The target is a STAS-like domain-containing protein from Xanthomonadaceae.

Target sequence: MNKTYSIEETDLASRASAAALRNEVEDVLRSGHVVLDFKSVLSVSESYADEFFGVLIEHYSIAWVFGRLQVIGTSPEVVRTIRKAIRYRLELAERRRSRDVVLCEVKDAVRQHVAAFA

Starting nanobody, numbered sequentially along its chain: EVQLVESGGGLVQPGGSLRLSCAASGVITDYALTGWFRQAPGKGREFVATHFSSRRGSRTNYADSVKGRFTISRDNAGNSVYLQMNSLRAEDTAVYYCLFFSLEPPEGDTSLAYWGQGTQVTVSS

All structures and binding outcomes here are computed predictions, not measurements.

## Step 1: L112Y

The mutation is L112Y, and the binder's predicted hold on the target is far looser. In the binder's CDR3 loop, Leu112 nestles among the target's hydrophobic Phe66, Val71, Val79 and Ile82. With tyrosine there, no reliable binding arrangement emerges, perhaps because the larger ring and its hydroxyl fit this patch poorly. The starting design remains the parent sequence, on which the next step builds.

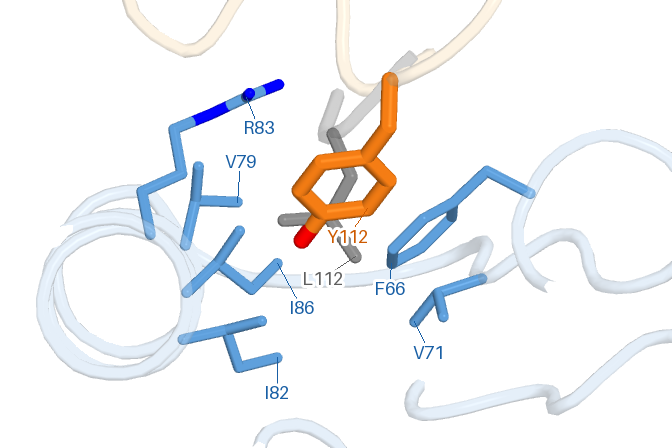
L112Y near target Phe66, Val71, Val79 and Ile82, with the old side chain gray, the new one orange and target residues blue. Dashes in these pictures mark polar contacts in a single prediction; the text goes by what most predictions agree on, which may be fewer bonds.

## Step 2: P105D

Under P105D, the modelled interface becomes much stronger. CDR3's Pro105 only grazes target Arg83, whereas aspartate forms a salt bridge with it and rests against target Arg80. In this background, adding negative charge beside an arginine-rich helix plausibly outweighs the lost contact between binder Leu33 and target Ile62. P105D joins the parent sequence.

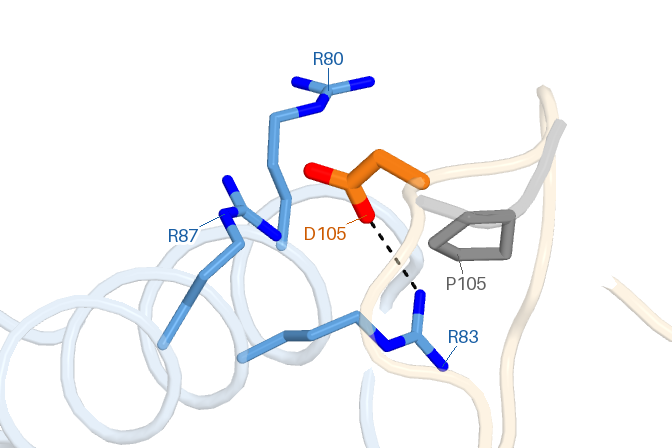
P105D with target Arg80, Arg83 and Arg87.

## Step 3: F52L, F101V and A113Q

Next come F52L, F101V and A113Q, giving a binder predicted to be tighter than the parent sequence. In CDR3, Ala113 has no stable partner, but glutamine hydrogen-bonds to the target backbone at Phe66, Leu69 and Val71 and lies against Gln70. The binder's smaller Val101 keeps target Phe66 while giving up Ile62 and Ile86. In CDR2, Leu52 settles against target Leu90, which phenylalanine only brushes.

The new hydrogen bonds are an attractive explanation, but the mutations arrive together and none can claim the gain alone. All three are carried forward.

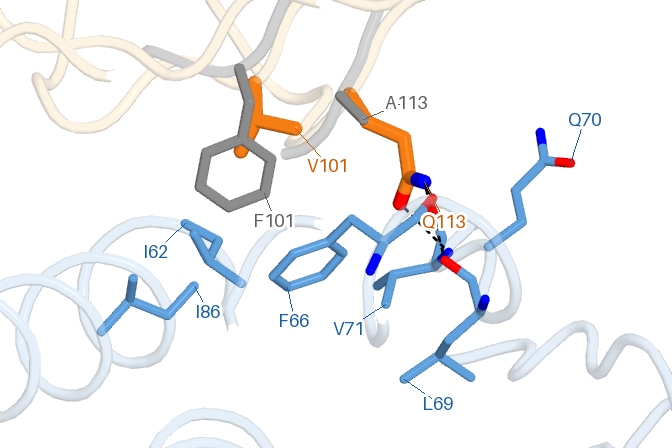
F101V and A113Q with target Ile62, Phe66, Leu69, Gln70, Val71 and Ile86.

## Step 4: G57S

What G57S does to predicted binding is essentially nothing. CDR2's Gly57 makes no lasting contact, while serine donates a hydrogen bond to target Glu94. That bond may simply replace equally good ones with water. The parent sequence keeps glycine.

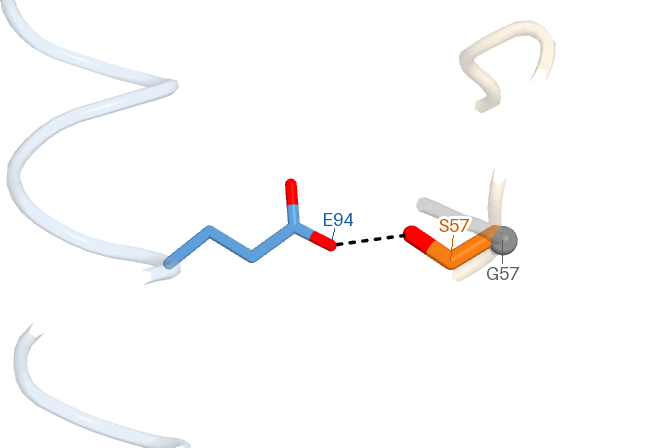
G57S with target Glu94.

## Step 5: T110N

For T110N, the prediction is no real change from the parent sequence. Both residues at this CDR3 position touch target Pro76 and make a backbone hydrogen bond to target Thr74, so the swap appears to add nothing. It is not kept.

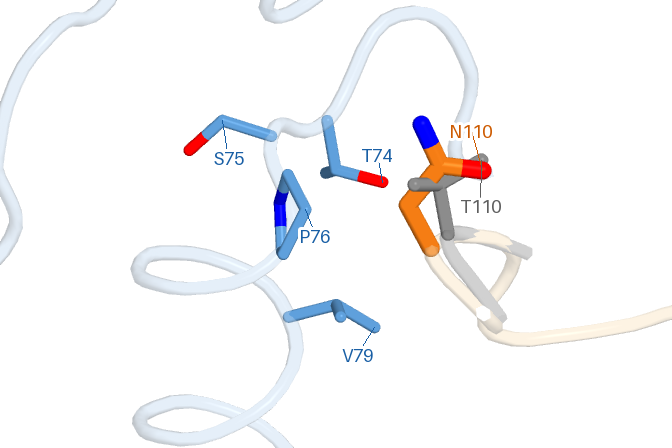
T110N with target Thr74, Ser75, Pro76 and Val79.

## Step 6: S102V and Q113Y

The mutations are S102V and Q113Y, and the expected grip is far looser. In the parent's CDR3, Ser102 makes a backbone hydrogen bond to target Arg83, and Gln113 bonds to the target backbone around Leu69. The variant cannot be placed on the target with confidence, so there are no new contacts to read. Either the branched valine or the bulky tyrosine could disturb the loop, and both are discarded.

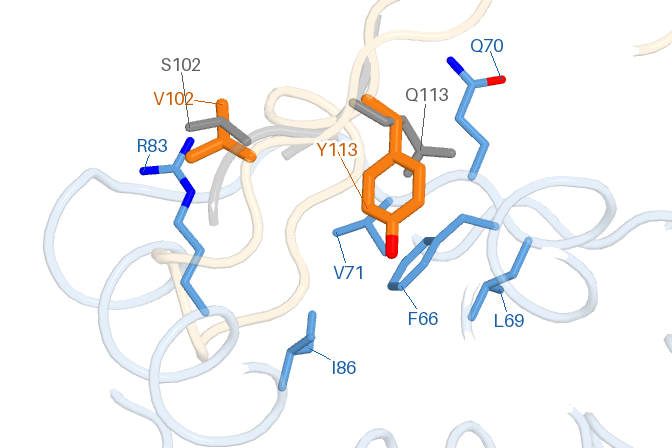
Q113Y and S102V laid onto the earlier design's pose, with target Phe66, Leu69, Gln70, Val71 and Arg83.

## Step 7: Y31F and G57S

With Y31F and G57S, the computed interface is neither stronger nor weaker. CDR1's Tyr31 leans on target Arg87, and phenylalanine extends this to Leu90 and Glu91. Binder Ser57 now only skims target Glu94. Touching more residues brings no clear benefit, and the parent sequence stands.

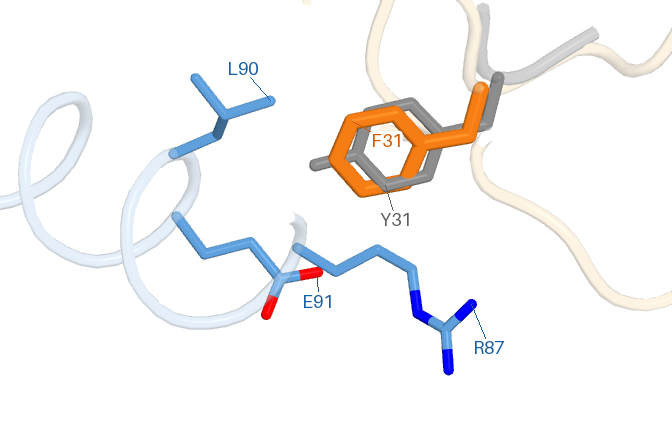
Y31F with target Arg87, Leu90 and Glu91.

## Step 8: S102D

Here the mutation is S102D, and the variant is predicted to bind about as tightly as the parent sequence. Aspartate retains serine's backbone hydrogen bond to target Arg83 but gains no salt bridge. A nearby opposite charge is apparently not enough by itself, and serine stays.

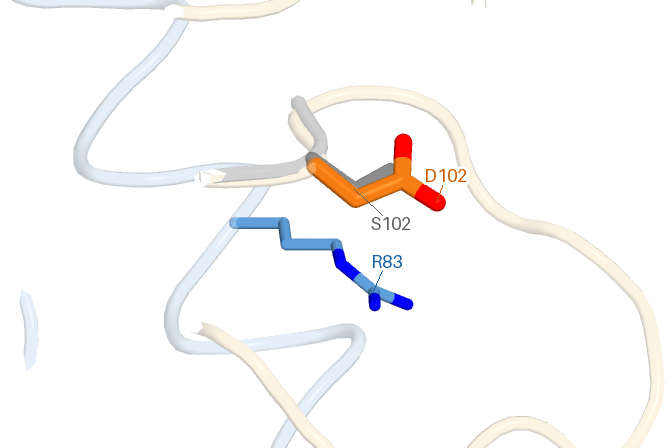
S102D with target Arg83.

## Step 9: S102N, D109E and Q113Y

Together, S102N, D109E and Q113Y reduce predicted binding. In CDR3, Asn102 preserves the backbone hydrogen bond to target Arg83, and Glu109 preserves the salt bridge to it. Binder Tyr113 bonds to the target backbone at Leu69, Gln70 and Val71, but rests against Phe66 without glutamine's hydrogen bond there.

Packing shifts elsewhere too, with binder Leu99 leaving target Phe66. Both variants containing Q113Y fare worse, which casts suspicion on it without isolating it. None of the three is kept.

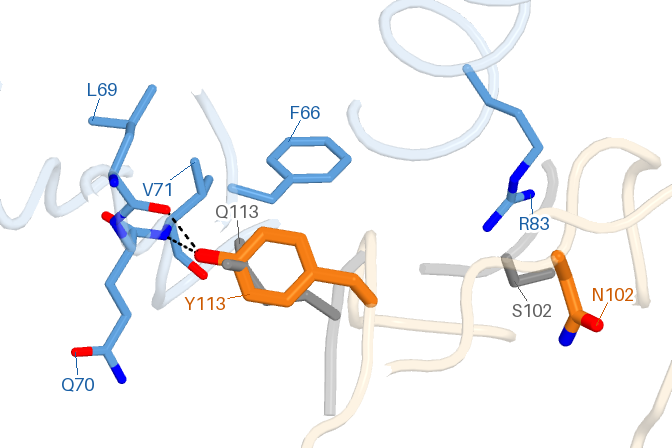
Q113Y and S102N with target Phe66, Leu69, Gln70, Val71 and Arg83.

## Step 10: D105P and T110V

For D105P with T110V, the computed result is about level with the parent sequence. Binder Val110 keeps threonine's contacts with target Thr74 and Pro76. The restored Pro105 lies against target Arg83, giving up aspartate's salt bridges to Arg83 and Arg87, and binder Asp109 trades its Arg83 salt bridge for a backbone hydrogen bond.

After step 2 this is surprising, and the contacts do not explain it. The aspartate's value may depend on the surrounding sequence. The parent sequence is unchanged.

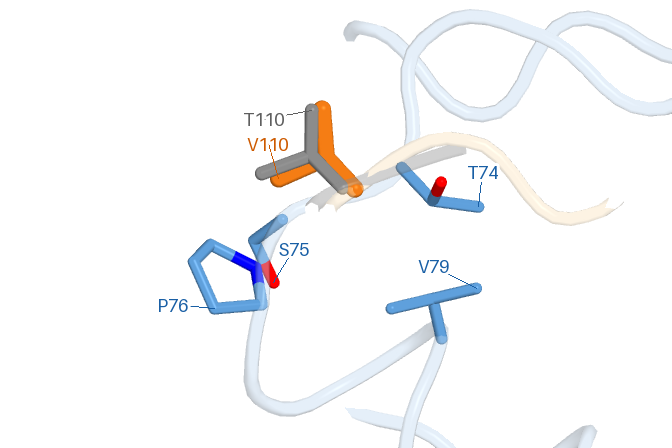
T110V with target Thr74, Ser75, Pro76 and Val79.

## Step 11: S54T and T110S

The mutations are S54T and T110S, and the predicted hold is tighter. CDR2 position 54 has no persistent target contact before or after, and binder Ser110 meets target Thr74 and Pro76 just as threonine does.

The differences lie elsewhere. Binder Arg59 gains a salt bridge to target Glu94, Leu52 reaches target Ile62, and Leu103 moves from target Ile86 to Leu90, while binder Tyr31 and Phe47 lose contacts. A subtle reseating may be responsible, though neither mutation is isolated. Both enter the parent sequence.

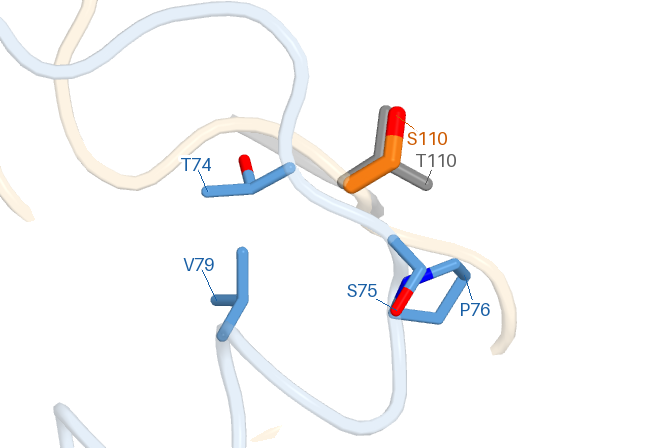
T110S with target Thr74, Ser75, Pro76 and Val79.

## Step 12: R56I and G108L

Under R56I and G108L, the modelled interface keeps about the same strength. CDR2's Arg56 forms a salt bridge with target Glu91 but sits near the like-charged target Arg95. Isoleucine lies against both, and Glu94, without any charge, so lost attraction and relieved repulsion may cancel. CDR3's Leu108, like glycine, hardly reaches target Pro76. Neither mutation is adopted.

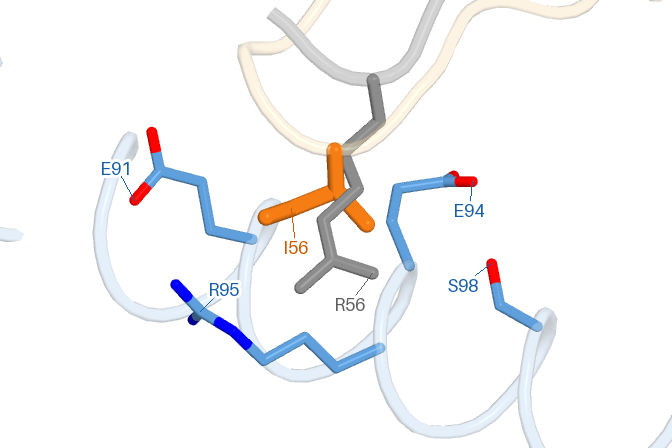
R56I with target Glu91, Glu94, Arg95 and Ser98.

## Step 13: T50F and Q113M

This step evaluates T50F and Q113M, which yield a predicted looser binder than the parent sequence. CDR2 position 50 touches target Ala63 either way. Binder Met113 covers target Phe66, Leu69, Gln70 and Val71, but lacks the amide that lets glutamine hydrogen-bond to the backbone there. That loss is a likely cause, although the bulk of binder Phe50 could contribute. Both are dropped.

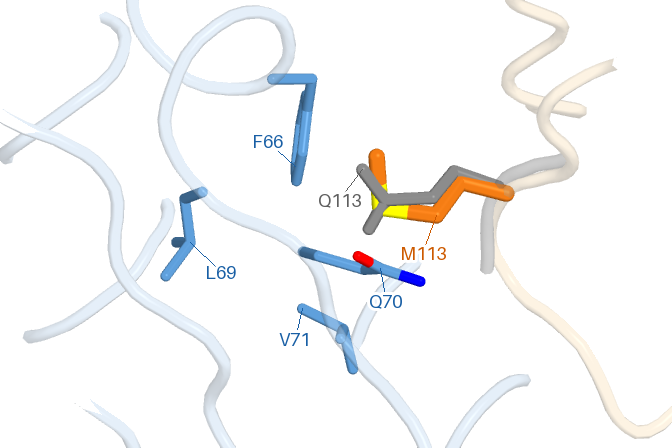
Q113M with target Phe66, Leu69, Gln70 and Val71.

## Step 14: V101Y and L103V

Combining V101Y and L103V does essentially nothing to expected binding. In CDR3, Tyr101 adds target Ile62, Arg83 and Ile86 to valine's Phe66 contact. Binder Val103 keeps the backbone hydrogen bond to target Arg87 but leans on that residue instead of Leu90. Binder Arg56 also loses its salt bridge to target Glu91, so gains and losses may balance. The parent sequence stays.

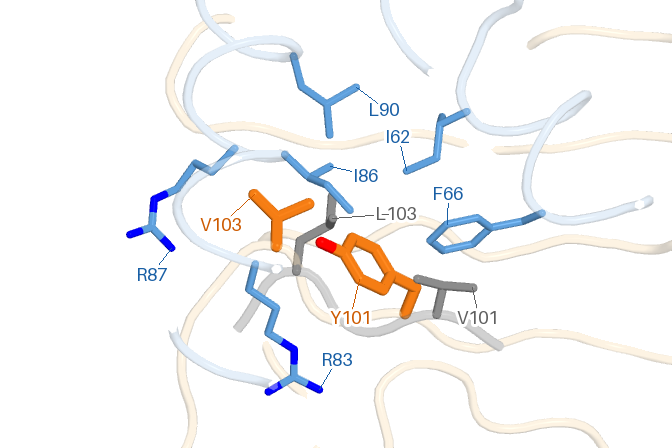
V101Y and L103V with target Ile62, Phe66, Arg83, Ile86, Arg87 and Leu90.

## Step 15: G108A

For G108A, predicted binding shows no real change from the parent sequence. Binder Gly108 only brushes target Pro76, and alanine finds no regular partner, suggesting that this position is peripheral. Glycine is retained.

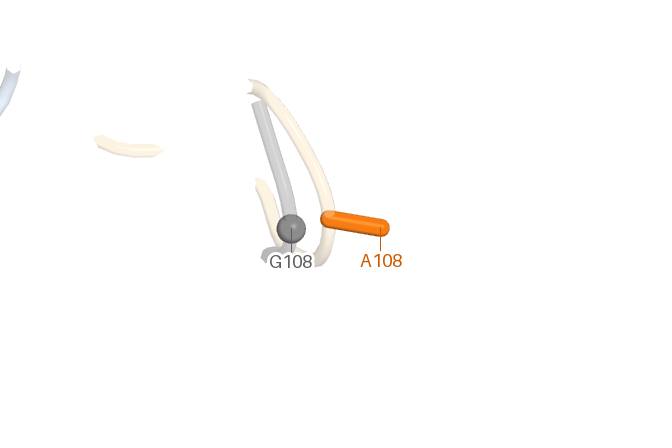
G108A, with no target residue close enough to be drawn.

## What this target wants

The best design overall comes from step 11. It carries F52L, S54T, F101V, P105D, T110S and A113Q, and is predicted to bind far better than the start, with a confidently modelled interface.

Final sequence: EVQLVESGGGLVQPGGSLRLSCAASGVITDYALTGWFRQAPGKGREFVATHLSTRRGSRTNYADSVKGRFTISRDNAGNSVYLQMNSLRAEDTAVYYCLFVSLEDPEGDSSLQYWGQGTQVTVSS

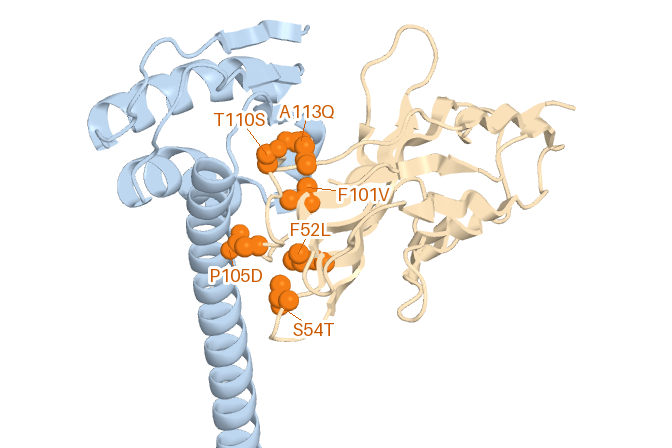
The whole final complex, with the target pale blue, the binder pale orange and side chains that differ from the start as orange spheres.

The predictions favor an interface carried mainly by CDR3. Binder position 112 suits leucine, set against target Phe66, Val71 and Ile82, with binder Leu99 and Val101 also covering Phe66. At binder position 113 they favor glutamine, whose amide can hydrogen-bond to the target backbone at Phe66, Leu69 and Val71.

The target's arginine-rich helix is met by acidic binder residues: Asp105 pairs with target Arg83 and Arg87, and Asp109 with Arg83, although proline at 105 is tolerated in one later combination. Backbone hydrogen bonds from binder positions 102 to 104, 110 and 111 support the loop. Position 110 accepts several small side chains, with serine favored alongside Thr54.

The predictions argue against tyrosine at binder position 112 and, less directly, against tyrosine or methionine at 113. They show little to gain from the mutations tried at binder positions 31, 56, 57 and 108, even where those add contacts.